The target is ribosome-binding factor A from Planctomycetaceae.

Target sequence: MSSRRTAKASRAIREVVSKAILFEMNDPRVKDVTVLDVEVAPDMRSAKVYVSIMGNPKAQDLTLHGLNSARGFLQRRIADEIDTRYTPILTFVNDDSVKKSIQASQILQQLAEEREAAEREASGEVGDESTPEDDSEQSTEDTTDETSDD

Starting binder sequence: DIYEKQRELQEAFYEENREEFEKMSAPQVAERFANRVKSLAEEKGLPPPSDRFMEFIENASLIQLKNEYGYPYEPQ

Co-folded model of the target and the binder:
Amino acid sequence: MSSRRTAKASRAIREVVSKAILFEMNDPRVKDVTVLDVEVAPDMRSAKVYVSIMGNPKAQDLTLHGLNSARGFLQRRIADEIDTRYTPILTFVNDDSVKKSIQASQILQQLAEEREAAEREASGEVGDESTPEDDSEQSTEDTTDETSDD
Amino acid sequence: DIYEKQRELQEAFYEENREEFEKMSAPQVAERFANRVKSLAEEKGLPPPSDRFMEFIENASLIQLKNEYGYPYEPQ
């Protein structure tokens, strides 16, 4: 979607809005919100803010209401921080695409496997204190055989 | 749940780098974690992460850092 002039505006607005939601708002209804993308209309008078919201559908709906109530605050932040002729009117869109992405699941699964392997390695040796360094035969693996090759 | 998985992984990553990260701002830590995720995808030959996925990772990291690690609004 980035093309031409609106791509810069979209990126700047995304950063301002993300910062404001994460660090500048103390509205208890607006938490656990991740801004995914901002699409600014070609005339720069409106923008869609795609968000991912944690929680079940009822909690997500409540958060969307909080975001809509905070629209003016967020639009004022944009006007204060970005040099633009018009402050765009924000529309918040709840976007589930990342949560449902097979690709995202694969990447996170790989990280989890890496962490799990590191923990297993550390944990498997703890019962023996630090490795005696003597690789010479404690490796009798006999014992490892029982608790297995993991 | 993808949020829980991301949360657990950042905790492990933070623990490995705790002394360094305690001196950094939340955006810096979140960027480091996002870069780690991107680098791993490349190393494993997985499809390149989409821009929206990378934004999700970075921002979810920021939420966790604020809510669970007490990072302030003001970066250093």

Every structure and every effect on binding described here is a computational prediction, not a measurement.

Problem: How does V37->Y, in the binder's second helix, compare with the starting design?

Solution: Predicted affinity is lower. Neither the valine nor the bulkier tyrosine version can be placed reliably on the target, so contacts offer no explanation. The start remains the working design.

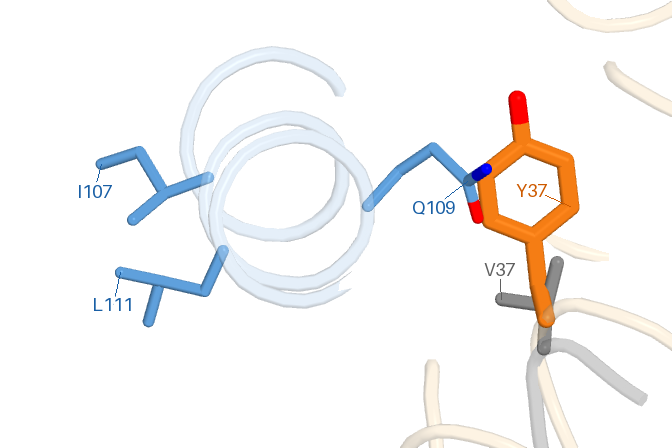
Binder V37->Y with target I107, Q109 and L111; close-ups show the old side chain gray, the new one orange and target residues blue. The close-ups each come from a single predicted structure, whose polar contacts are dashed; the text counts only contacts that most of the models share.

Problem: What happens when binder V37->W is combined with E55->Y in the third helix?

Solution: The mutant is predicted to bind worse. Its placement stays uncertain, and neither aromatic replacement can be blamed alone.

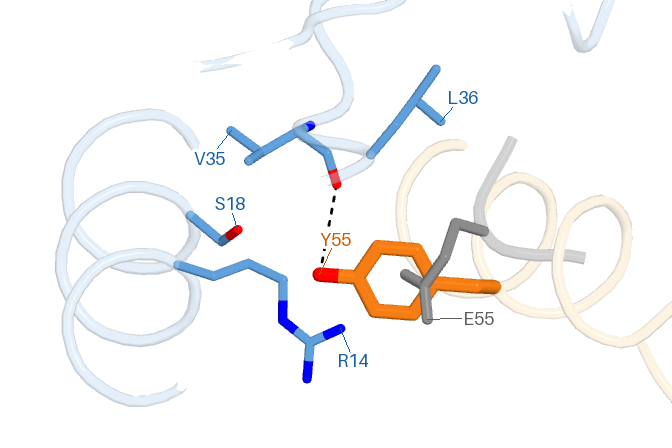
Binder E55->Y with target R14, S18, V35 and L36.

Problem: What does L9->R do in the binder's first helix?

Solution: It brings a predicted loss. A hydrophobic side chain becomes charged, but with no dependable model of the complex, the cause is unclear.

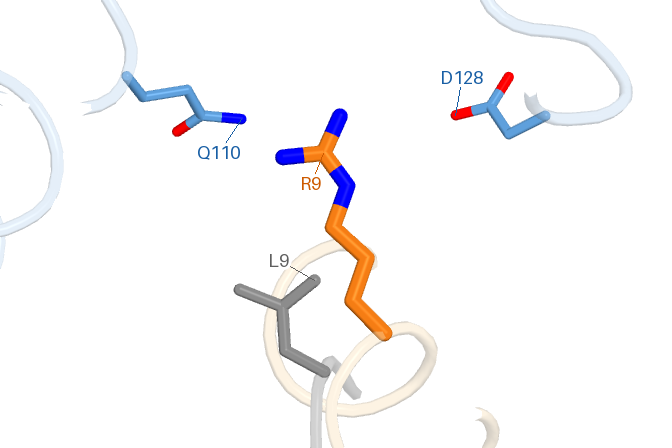
Binder L9->R with target Q110 and D128, the old binder overlaid on the new pose.

Problem: How does I2->D, near the binder's amino terminus, fare?

Solution: Predicted affinity is lower with aspartate. The binder still has no settled position from which to read contacts, and the working design is unchanged.

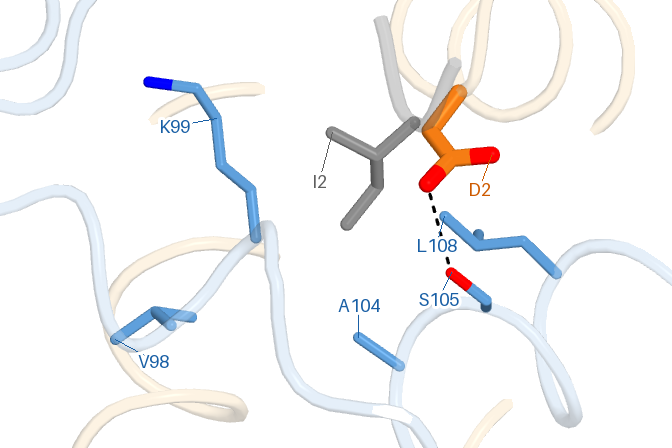
Binder I2->D with target V98, K99 and L108.

Problem: What follows from E55->G in the binder's third helix?

Solution: The predicted gain is large. The binder now takes a well-defined position, with G55 grazing target R14, V35 and L36. Having no side chain may let the helix approach where glutamate, and perhaps the earlier tyrosine, would crowd the target. This mutant becomes the working design.

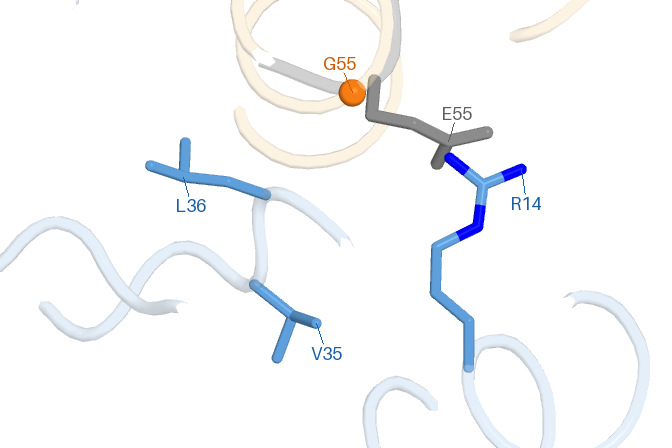
Binder E55->G with target R14, V35 and L36.

Problem: In the same binder helix, what is the effect of R52->A?

Solution: The mutant is predicted to bind far worse. Arginine lies against target L36 and Y50 and forms salt bridges with target D37, E39 and D95. With alanine, the binder's placement becomes uncertain again, suggesting that this long, positive side chain anchors it to the acidic patch. R52 stays.

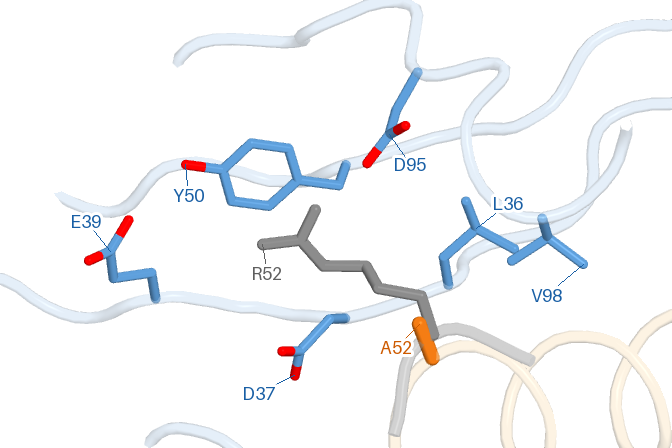
Binder R52->A with target L36, D37, E39, Y50 and D95.

Problem: How does the binder respond to L46->F in a loop together with F56->Y in the third helix?

Solution: The pair gives a predicted loss and is dropped. F46 keeps leucine's contacts with target I107 and Q110 and adds Q106, while Y56, like phenylalanine, meets target T34, L36 and V98. Elsewhere, binder I57 gains target L108, but binder P49 and I63 lose target I107 and T34, respectively. A hydroxyl may suit the largely hydrophobic patch poorly, though neither replacement is tested alone.

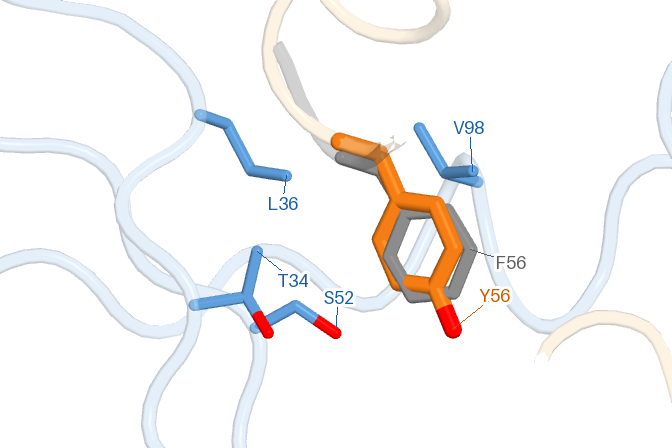
Binder F56->Y with target T34, L36, S52 and V98.

Problem: What comes of E43->N in the binder's second helix?

Solution: Predicted affinity is about the same. Neither side chain touches the target consistently, which may explain the tolerance, although binder K44 loses contact with target E114. The working design keeps glutamate.

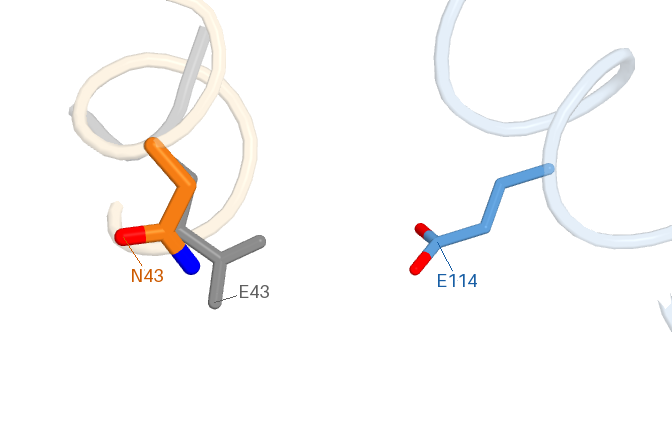
Binder E43->N with target E114.

Problem: How does F53->M, in the binder's third helix, compare?

Solution: Predicted binding is essentially unchanged. Both side chains rest on target A104, I107 and L108, so a sizeable hydrophobic group seems sufficient without a ring. Binder K5 and P47 gain target Q109 and Q103, respectively, while binder P49 loses target I107. Phenylalanine is retained.

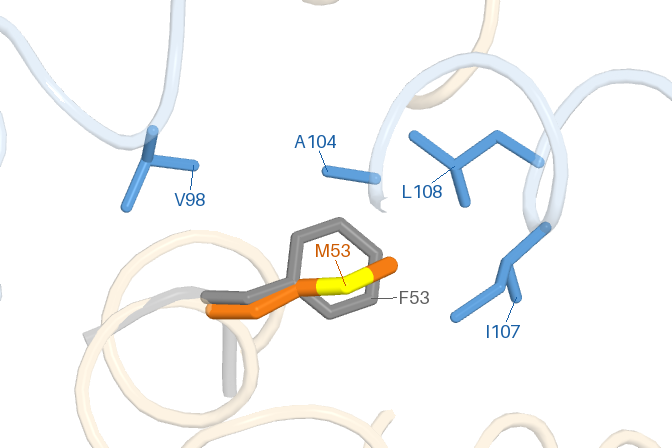
Binder F53->M with target A104, I107 and L108.

Problem: What does K5->A do in the binder's first helix?

Solution: It leaves predicted affinity level. Alanine still reaches target L108, which binder I57 now also contacts, so lysine's length and charge appear dispensable. The replacement is not carried forward.

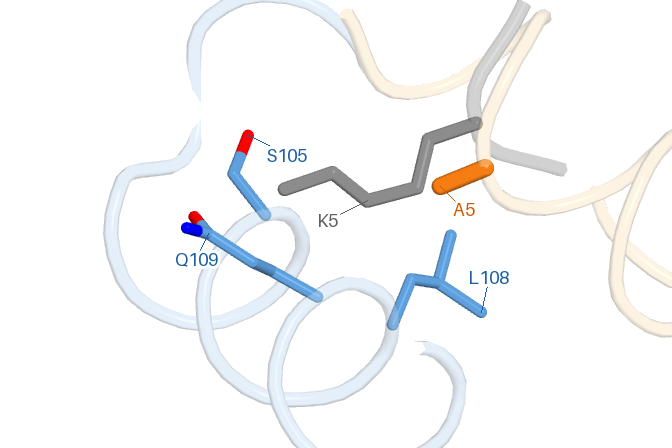
Binder K5->A with target S105, L108 and Q109.

Problem: One position along the binder, how does Q6->F fare?

Solution: This mutant is predicted to bind worse and is set aside. Glutamine brushes target L108, whereas phenylalanine finds no lasting partner, possibly leaving a hydrophobic ring exposed. Binder Y3 gains a hydrogen bond to the backbone of target S52, and binder K44 loses target E114.

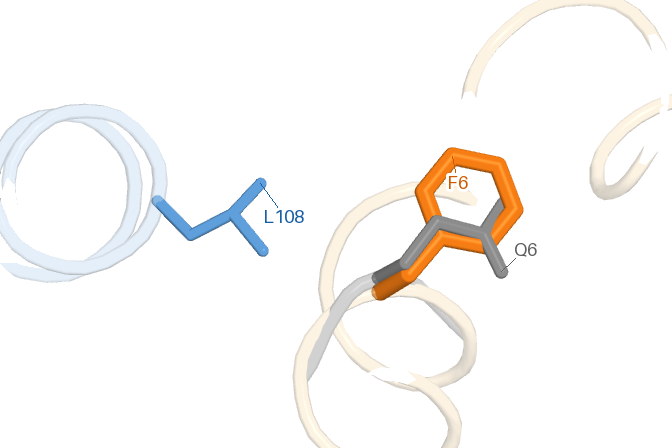
Binder Q6->F with target L108.

Problem: What is the effect of E31->D in the binder's second helix?

Solution: There is no clear predicted change. The shorter acid gives up only a glancing contact with target R11, which probably contributes little. E31 stays.

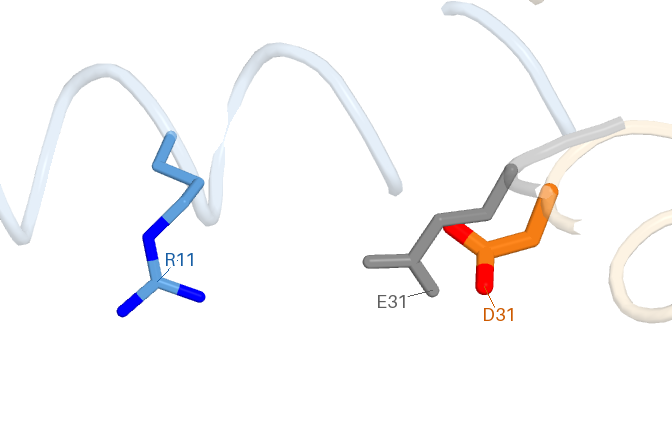
Binder E31->D with target R11.

Problem: What happens with I2->R in the binder's first helix?

Solution: Predicted affinity is far lower, so isoleucine stays. It nestles against target V98, K99 and L108. Arginine contacts target K99, S105 and L108 and hydrogen-bonds to the backbone of V98, K99 and S101. Neighbouring binder Y3 loses target K99 while gaining hydrogen bonds to target T34 and the S52 backbone. The new polar contacts apparently cannot make up for the hydrophobic fit against target V98.

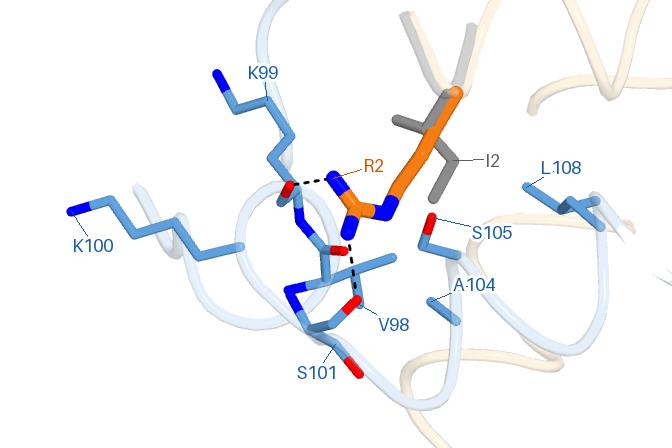
Binder I2->R with target V98, K99, S101, S105 and L108.

Problem: What follows from D51->R in the binder's third helix?

Solution: The mutant is predicted to bind better. Aspartate only skims target L36, while arginine lies against target D37 and forms a salt bridge with it. Binder R52 gives up its own bridge to that residue, and binder K44 loses target E114. Reversing a negative charge beside an acidic patch plausibly outweighs these losses. R51 joins the working design.

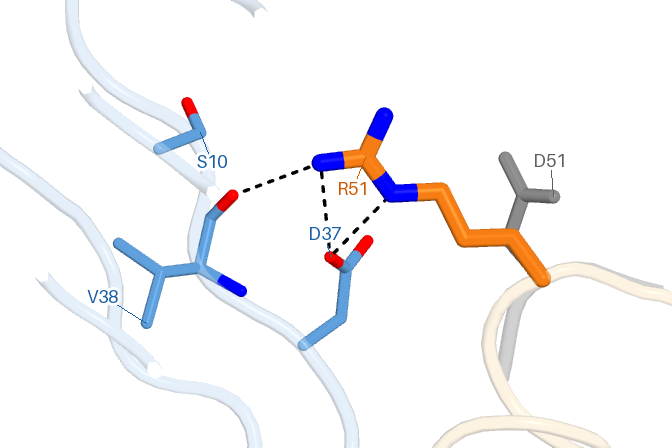
Binder D51->R with target S10, D37 and V38.

Problem: How do Y3->F and E16->K, both in the binder's first helix, fare together?

Solution: They produce a predicted loss and are not kept. F3 preserves contact with target M54 and K99 but lacks tyrosine's hydrogen bond to target S52. K16 loses glutamate's faint contact with target R115. The missing hydroxyl, the reversed charge or both could be responsible.

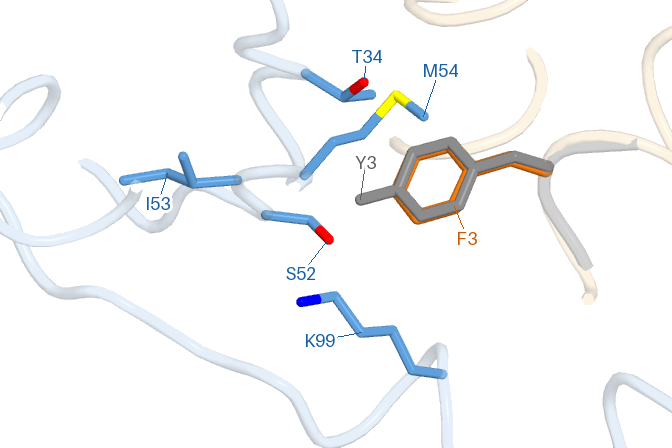
Binder Y3->F with target S52, M54 and K99.

Problem: What comes of pairing K5->L in the binder's first helix with L40->R in its second?

Solution: Predicted affinity holds roughly steady. L5 keeps target L108 but loses lysine's hydrogen bond to target Q109. R40 keeps target L111 and trades contact with Q110 for a salt bridge to E114. Bridges also form from binder R52 to target D37 and from binder E58 to target R11. These changes may offset one another, and neither replacement is adopted.

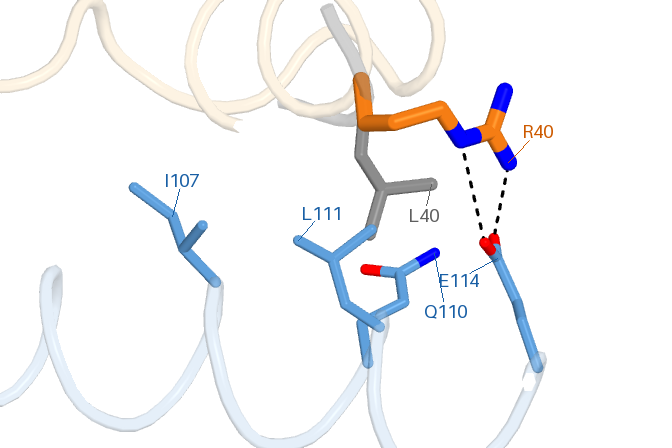
Binder L40->R with target Q110, L111 and E114.

Problem: How does the binder respond to I57->L in the third helix together with Y71->L in a loop?

Solution: Predicted affinity is higher, and both replacements enter the working design. Before and after, position 57 only brushes target L108 and position 71 only brushes target F23, while binder F56 loses target T34. These contacts do not explain the gain, and neither replacement can be credited alone.

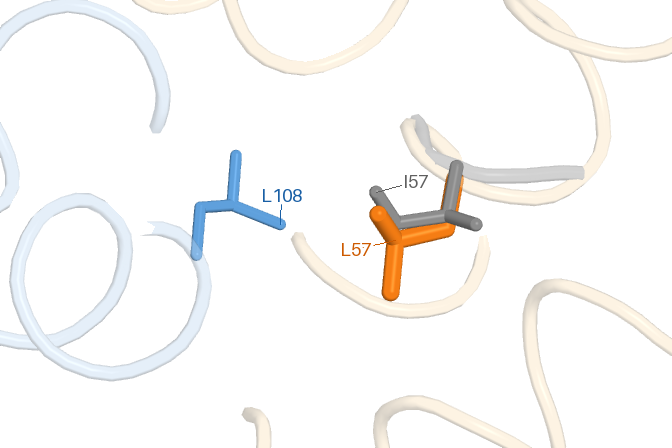
Binder I57->L with target L108.

The best design overall carries E55->G, D51->R, I57->L and Y71->L, and is predicted to bind far better than the start.

Final binder sequence: DIYEKQRELQEAFYEENREEFEKMSAPQVAERFANRVKSLAEEKGLPPPSRRFMGFLENASLIQLKNEYGLPYEPQ

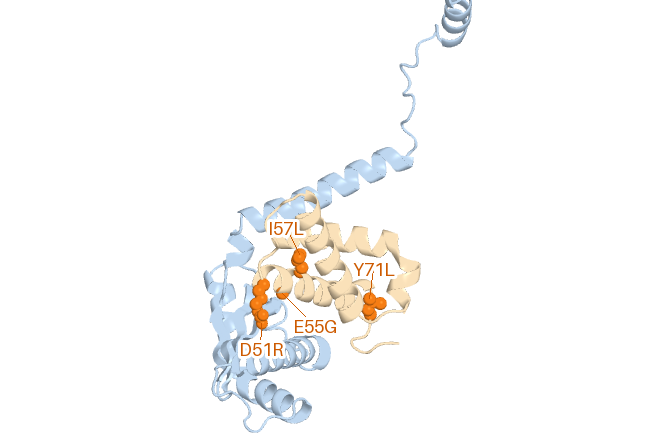
The final complex, with the target pale blue, the binder pale orange and side chains that differ from the start as orange spheres.

Against this target, the predictions favor arginines at binder positions 51 and 52, facing acidic target D37, E39 and D95, and glycine at 55, where the helix passes target V35 and L36. They also favor hydrophobic cover for target V98, A104, I107 and L108, supplied by binder I2, F56 and either phenylalanine or methionine at 53. Leucines at binder 57 and 71 are favored as a pair. Binder Y3 adds a hydrogen bond to target S52, though its value, like that of F56, is tested only in a double mutant. Binder L62, I63, K66 and Y73 cover target L22 and F23 in the model but are never varied.

The predictions argue against removing binder R52, putting a charge at 2 or placing phenylalanine at 6. With less structural support, they also disfavor arginine at 9 and large aromatics at 37. Extra hydrogen bonds and salt bridges do not by themselves raise predicted affinity, and seem a poor trade when they cost a hydrophobic fit.